Engineer: A proline juts from a loop of our target, directly after another proline. The protein is a helix-turn-helix transcriptional regulator from Pseudomonadota, and the design facing it is a 78-residue minibinder.

Target: MVSKVVVSGQPCPPGNVYTEACPSRAILELIADKWTLLILPALRRGPMRNGDLMRLIGGVSQKMLTQTLRELERNGLVERIDYAEVPPRVEYALTDLGRSLSDAVRKLDSWAEAHITQVQAARARYSQRETAARR

Starting binder: PSRDLTWAELDAALELAARRYIRAVRAGAPDVRDLLDDAYDLVYLLLEKNEGFDSPDPDYESIKAFIDRRALEVAAAQ

The two are predicted to dock like this:
Amino acid sequence: MVSKVVVSGQPCPPGNVYTEACPSRAILELIADKWTLLILPALRRGPMRNGDLMRLIGGVSQKMLTQTLRELERNGLVERIDYAEVPPRVEYALTDLGRSLSDAVRKLDSWAEAHITQVQAARARYSQRETAARR
Amino acid sequence: PSRDLTWAELDAALELAARRYIRAVRAGAPDVRDLLDDAYDLVYLLLEKNEGFDSPDPDYESIKAFIDRRALEVAAAQ
Repeated sequence: MVSKVVVSGQPCPPGNVYTEACPSRAILELIADKWTLLILPALRRGPMRNGDLMRLIGGVSQKMLTQTLRELERNGLVERIDYAEVPPRVEYALTDLGRSLSDAVRKLDSWAEAHITQVQAARARYSQRETAARR
Repeated sequence: PSRDLTWAELDAALELAARRYIRAVRAGAPDVRDLLDDAYDLVYLLLEKNEGFDSPDPDYESIKAFIDRRALEVAAAQ
């Protein structure tokens, strides 16, 4: 299922993300957003209020969180739950589709956490070669 | 939210939430976090109306500081 309106006349066969016009690229662009990669796994713990998410996700601004949550809702990955209370109470939760994607995203986050020192070591070795080659 | 509240309605609700929050803080009550989040959600809705902050894009600590300041003002007005 495409995350945006189905594009009529699209030549992209299912699962061919290497075609520039492929609608599936819209999902990859969404996933490439770092706030998406942090919000989806965070919501695996259950519904969360805006304040909960802002508190959990270091460095996110209110505008970025709001924009990202709206994009996730628009793409059917997150639902906004309005309890119709006074004062207002709103929570955000994964849809079934969002949960399935969060499984893949969690693996990416885990890989990053497990391999950051190896990546940093490689960066240091590259920087040493660059310095030596230049002067 | 599902209901479109005016700025004045949101601000009045924030005053009440701030009062509940500061009372819970002073009492050491177990629901302080929930009361803070009630106030936080109201500030979030006020931000959607582009009012009440020097920065157009505040972070969590800026919003919490605003809530703490509002709570102290409400308490001092008693």

How do the two meet?

Analyst: The binder's second helix runs past those prolines, the target's Pro87 and Pro88, and presents acidic side chains to the target's Arg49, Arg55 and Arg70. The following binder loop meets the target from Ser61 to Lys63. Every structure and every effect on binding here is computed, with no experimental test. Each mutation is compared with the parent, meaning the best design so far.

Engineer: What does Leu42→Asn do, in the binder's second helix?

Analyst: It is predicted to be damaging. Leucine rests against the target's Pro87 and Pro88, whereas the asparagine variant cannot be placed on the target with confidence. Proline rings offer a nonpolar surface, which probably suits a hydrocarbon better than a polar amide. The parent stays.

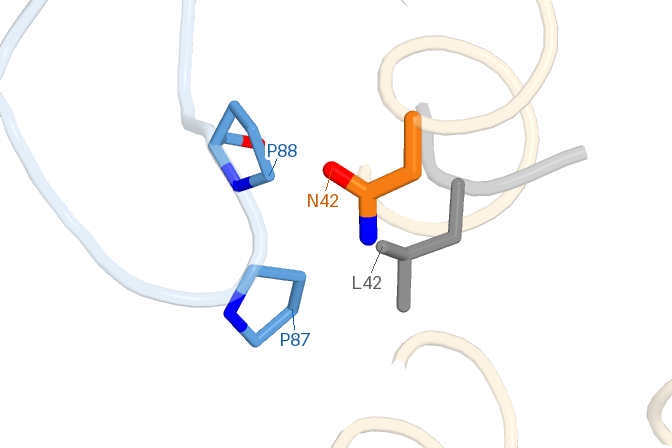
Leu42→Asn beside the target's Pro87 and Pro88, with the old side chain gray, the new one orange and target residues blue. These views use one predicted model apiece and draw its polar contacts as dashes; the text counts only contacts that most of the models share.

Engineer: And Glu48→Trp, farther along that helix?

Analyst: The modelled interface holds about level, so the mutation is not kept. Glutamate forms a salt bridge with the target's Arg70, and tryptophan lies against the same arginine. Aromatic packing may make up for the lost charge pair.

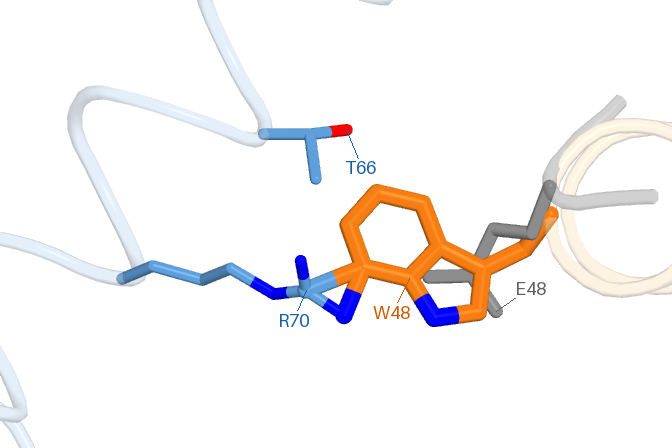
Glu48→Trp with the target's Thr66 and Arg70.

Engineer: What about Ser2→Pro, in the binder's opening loop?

Analyst: It is predicted to be tolerated, without a gain. Serine only grazes the target's Arg80 and Asp82, and proline makes no lasting contact, so there seems little to lose. Serine remains.

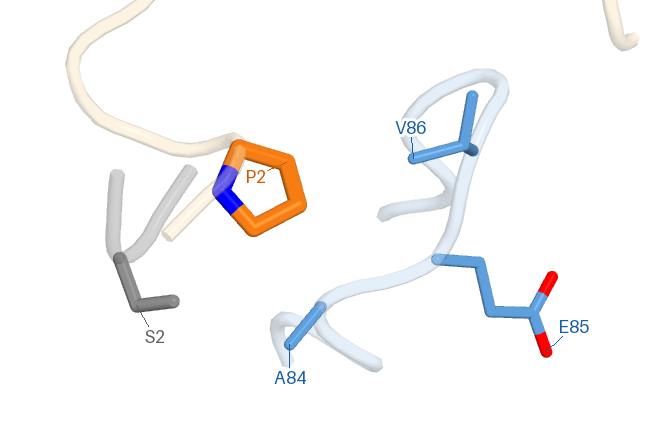
Ser2→Pro near the target's Ala84, Glu85 and Val86, with the old binder superimposed on the new pose.

Engineer: How does Leu42→Phe fare?

Analyst: The modelled interface deteriorates sharply. Leucine's packing on the target's two prolines gives way to an uncertain binding arrangement. Phenylalanine is also nonpolar, so hydrophobicity alone appears insufficient, and shape may matter as well.

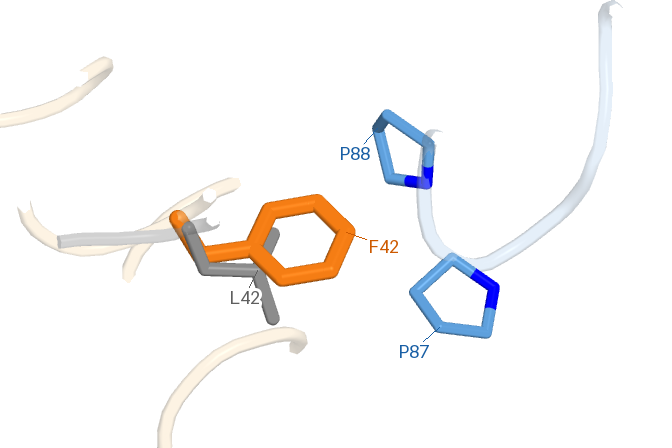
Leu42→Phe superimposed on the parent's pose, beside the target's Pro87 and Pro88.

Engineer: What happens with Ser2→His?

Analyst: The prediction is essentially unchanged, and the parent stays. Histidine brushes the target's Ala84 in place of Arg80 and Asp82. Elsewhere, the binder's Asp37 loses a backbone hydrogen bond to the target's Arg49, at no evident overall cost.

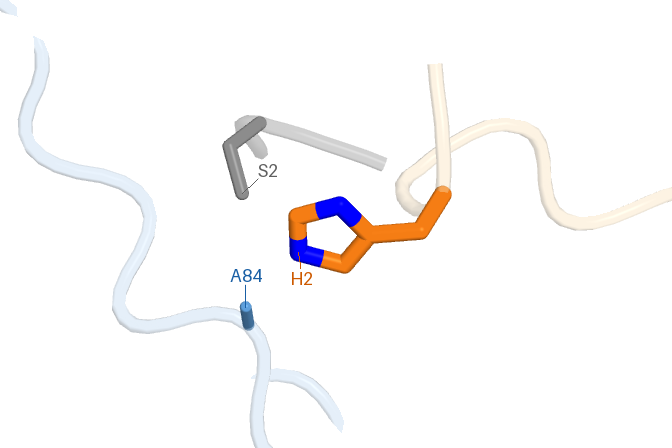
Ser2→His near the target's Ala84, with the old binder superimposed on the new pose.

Engineer: And Tyr40→Arg, in the second helix?

Analyst: It is predicted to be tolerated, though it does not replace the parent. Tyrosine covers the target's Gly51 and Met54, while arginine sits near the similarly charged Arg55. The binder's Asp37 and Tyr44 also lose some packing. Its Arg3 gains a salt bridge to the target's Glu73, which may compensate, but also approaches the positive Arg70 and Arg80. The contacts do not clearly explain the even result.

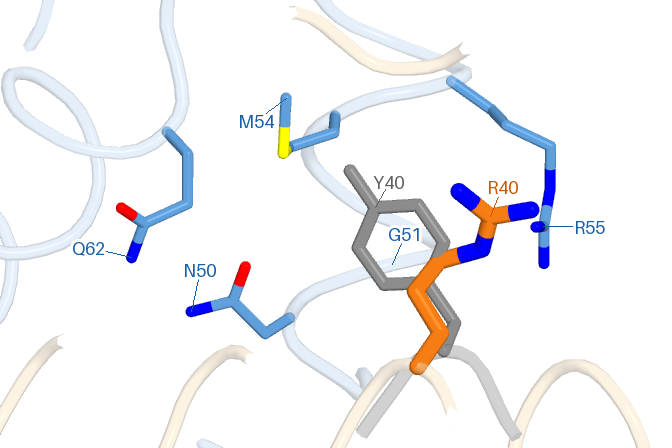
Tyr40→Arg among the target's Asn50, Gly51, Met54, Arg55 and Gln62.

Engineer: What comes of Asp38→Ser, on the same helix?

Analyst: The modelled interface deteriorates. Aspartate makes a salt bridge with the target's Arg49 and leans on Pro87, and the serine variant has no reliable placement. A shorter, neutral side chain presumably cannot stand in for that charge pair, so aspartate stays.

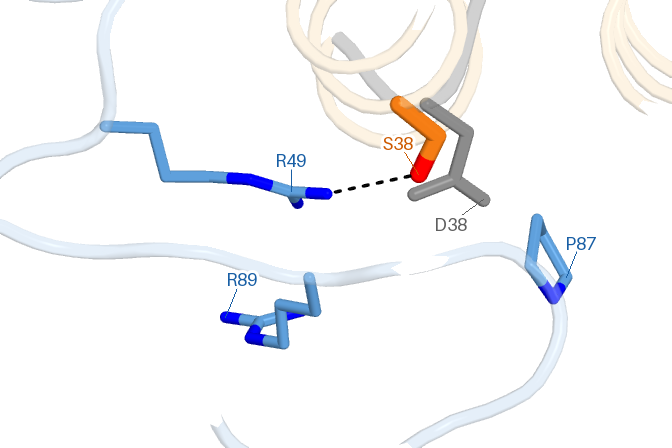
Asp38→Ser with the target's Arg49, Pro87 and Arg89.

Engineer: How about Leu45→Glu, two turns along?

Analyst: This trial is predicted to be damaging. Leucine sits against the target's Pro88, and with glutamate the docking becomes uncertain. Although target arginines lie nearby, the likely problem is putting a charge where a nonpolar side chain covers a proline ring.

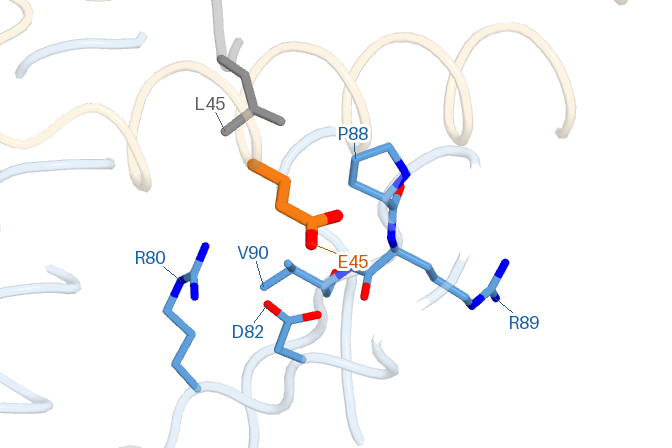
Leu45→Glu superimposed on the parent's pose, with the target's Arg80, Asp82, Pro88, Arg89 and Val90.

Engineer: What does Leu36→Phe do, earlier in that helix?

Analyst: The modelled interface improves, and this variant becomes the parent. Both side chains only skim the target's Arg55, so the benefit may be indirect, perhaps through how the helix sits. The binder's Tyr44 gains a hydrogen bond to the target's Tyr92 while leaving Gln62, and the binder's Glu48 gains a salt bridge to the target's Arg80. The binder's Arg3 also comes near that like charge.

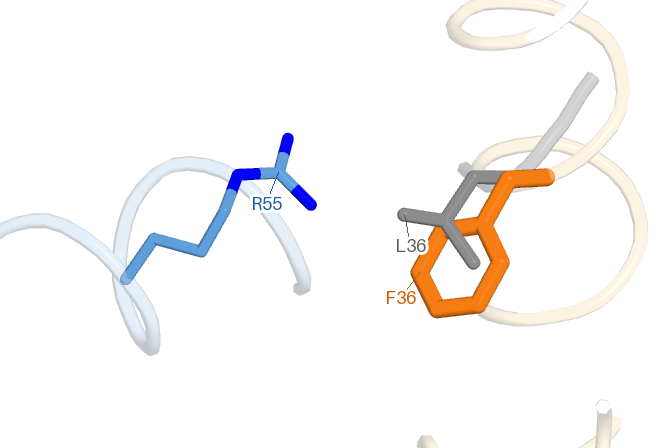
Leu36→Phe beside the target's Arg55.

Engineer: With Phe36 in place, what about Leu42→Arg?

Analyst: It is predicted to be severely damaging. In this parent, leucine contacts the target's Pro88, and the arginine variant finds no dependable fit. A long, positive side chain is probably a poor match for a proline patch on an arginine-rich surface.

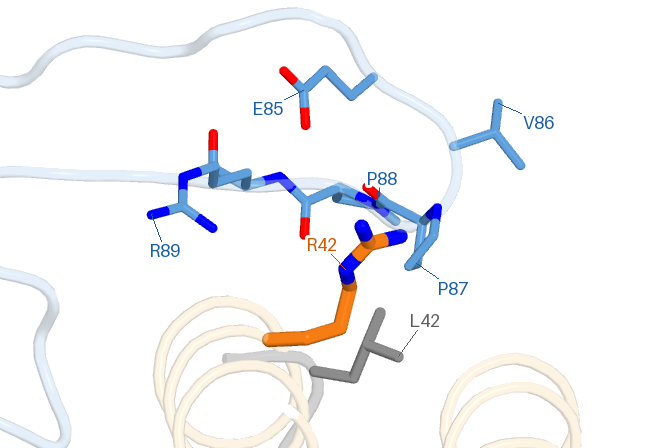
Leu42→Arg superimposed on the parent's pose, along the target's Glu85 through Arg89.

Engineer: And Leu42→Met?

Analyst: The modelled interface deteriorates. Methionine reaches the target's Pro87 as well as Pro88, but distant contacts disappear: the binder's Glu51 loses its salt bridge to the target's Arg70, Ser55 its backbone hydrogen bond to the target's Lys63, and Pro58 its packing on the target's Gln62. Accommodating methionine may shift the binder as a whole.

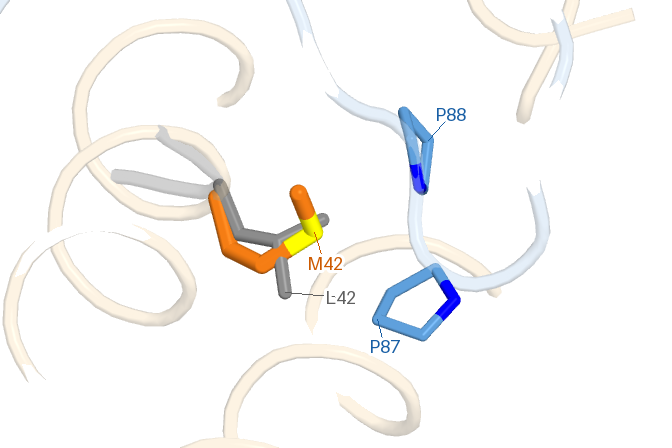
Leu42→Met against the target's Pro87 and Pro88.

Engineer: How does Leu45→Glu behave in the Phe36 parent?

Analyst: Here it is predicted to be strongly damaging. Replacing the leucine that meets the target's Pro88 again leaves no trustworthy arrangement. A loss in both backgrounds supports the idea that this spot needs nonpolar packing.

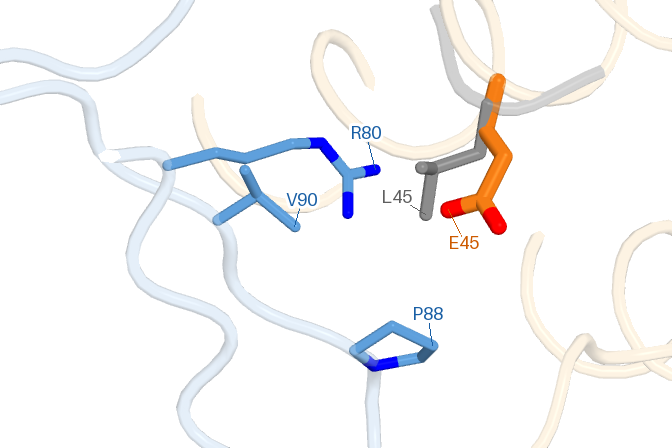
Leu45→Glu superimposed on the parent's pose, with the target's Arg80, Pro88 and Val90.

Engineer: What about Phe53→Glu, in the loop after the second helix?

Analyst: It is predicted to be advantageous, and Glu53 joins Phe36 in the parent. Either residue makes only glancing contact with the target's Lys63, so the contacts do not explain the gain. Glutamate might suit the solvent or the target's positive surface better.

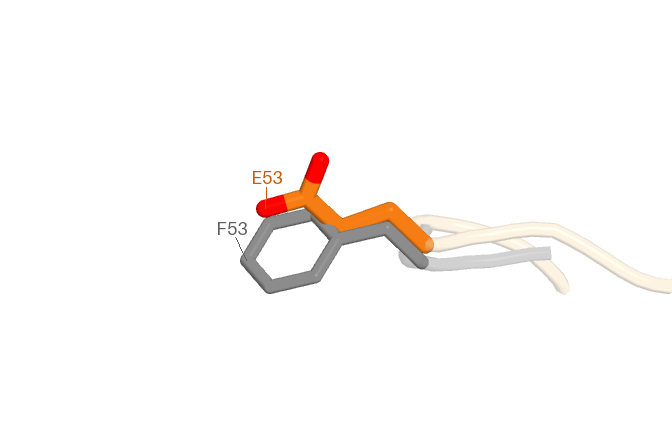
Phe53→Glu, with no target residue close enough to be drawn.

Engineer: And Pro58→Leu, in the same loop?

Analyst: The modelled interface neither improves nor deteriorates appreciably, so proline stays. Its packing on the target's Gln62 goes, but the hydrogen bond between their backbones survives, which may be why the side chain matters little. The binder's Tyr44 switches its hydrogen bond from the target's Tyr92 to Thr66, and the binder's Glu48 loses its bridge to the target's Arg80.

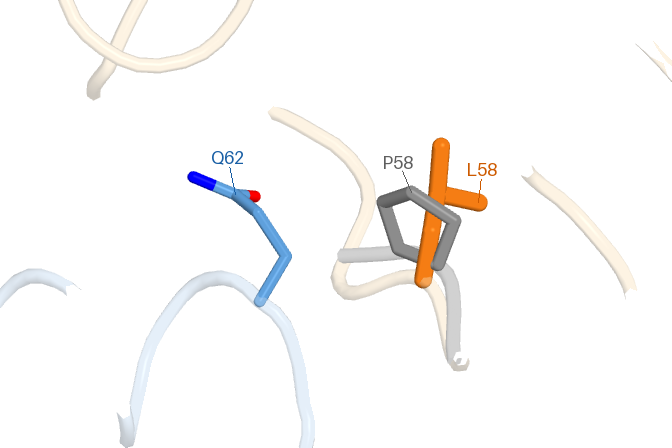
Pro58→Leu beside the target's Gln62.

Engineer: What is the outcome for Leu42→Tyr?

Analyst: It is predicted to be damaging. Tyrosine touches both target prolines where leucine meets only Pro88, yet the binder's Asp37 loses its backbone hydrogen bond to the target's Arg49. As with methionine, wider local contact may come at the expense of the fit elsewhere.

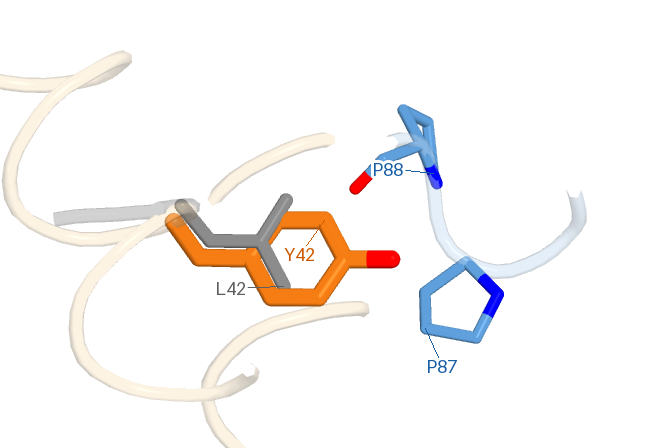
Leu42→Tyr against the target's Pro87 and Pro88.

Engineer: And Leu45→Pro?

Analyst: The modelled interface deteriorates badly. Without the leucine that covers the target's Pro88, the binder's position is unresolved. Proline also lacks the backbone hydrogen that a helix uses, so it may distort the main binding helix.

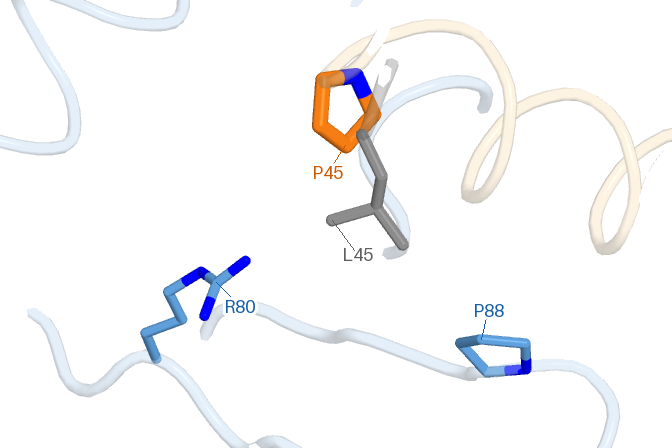
Leu45→Pro superimposed on the parent's pose, with the target's Arg80 and Pro88.

Engineer: What does Tyr40→Asn do?

Analyst: It is predicted to be damaging, and tyrosine stays. In this parent the ring spans the target's Asn50, Gly51 and Met54, while asparagine hardly reaches the first two. The binder's Tyr44 and Glu48 trade polar contacts for packing, and its Ile63 leaves the target's Gln62. A new salt bridge from the binder's Asp34 to the target's Arg49 does not make up the difference. Since arginine is tolerated in the starting design, reach may matter more than aromaticity.

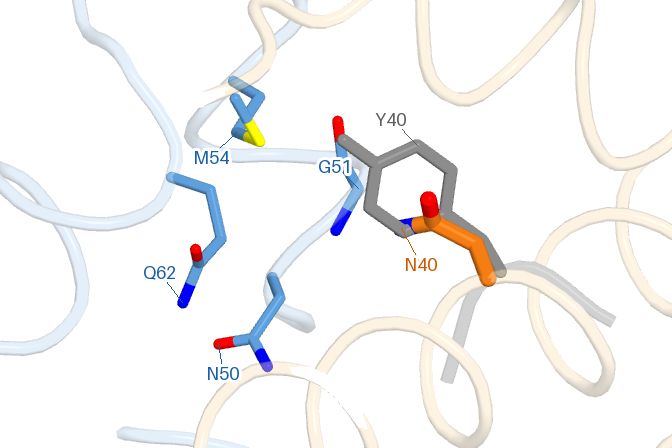
Tyr40→Asn with the target's Asn50, Gly51, Met54 and Gln62.

Engineer: How about Tyr44→Val, one turn along the helix?

Analyst: The modelled interface improves greatly, and the mutation is kept. Tyrosine lies against the target's Asn50 and Thr66 and hydrogen-bonds to Tyr92, whereas valine nestles against Asn50 and Gln62. The binder's Glu48 gives up the target's Arg80 and settles on Thr66, and the binder's Ser2 reaches the target's Pro88. The smaller side chain may allow closer seating that outweighs the lost polar contacts.

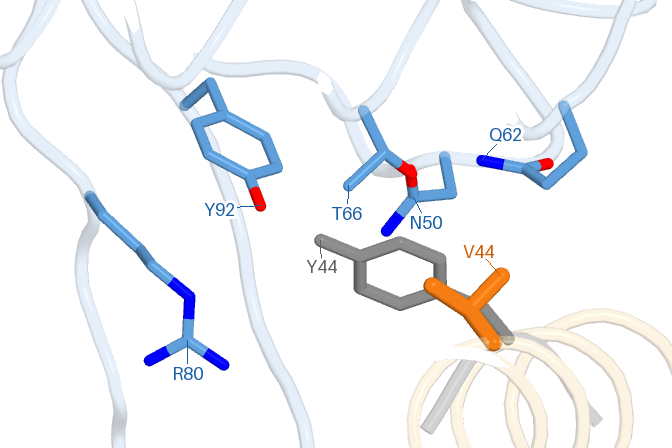
Tyr44→Val among the target's Asn50, Gln62, Thr66, Arg80 and Tyr92.

Engineer: Which design is best overall?

Analyst: The one carrying Leu36→Phe, Phe53→Glu and Tyr44→Val. Its interface is modelled with confidence and is predicted to be far better than that of the start.

Final binder: PSRDLTWAELDAALELAARRYIRAVRAGAPDVRDLFDDAYDLVVLLLEKNEGEDSPDPDYESIKAFIDRRALEVAAAQ

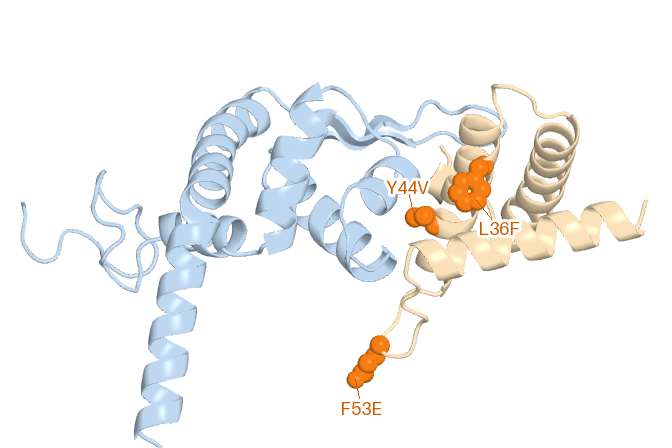
The whole final complex, with the target pale blue, the binder pale orange and side chains that differ from the start as orange spheres.

Engineer: So what does this target want from a binder?

Analyst: The predictions favor leucines at binder positions 42 and 45 against the target's proline loop, with acidic residues alongside: Asp38 and Asp41 pair with the target's Arg49, and Asp37 with its Arg55. Of those aspartates, only Asp38 is probed by mutation. Position 40 appears to need a large side chain, such as tyrosine over the target's Gly51 and Met54, while position 44 does much better with compact valine. The binder's Asp57, Tyr60 and Pro58 backbone add hydrogen bonds to the target's Ser61, Arg55 and Gln62, respectively. At the margins, Phe36 and Glu53 are favored despite little direct contact.

On the binder, the predictions argue against a polar, longer or aromatic replacement for Leu42, glutamate or proline at 45, removing the charge at 38, and shortening the side chain at 40.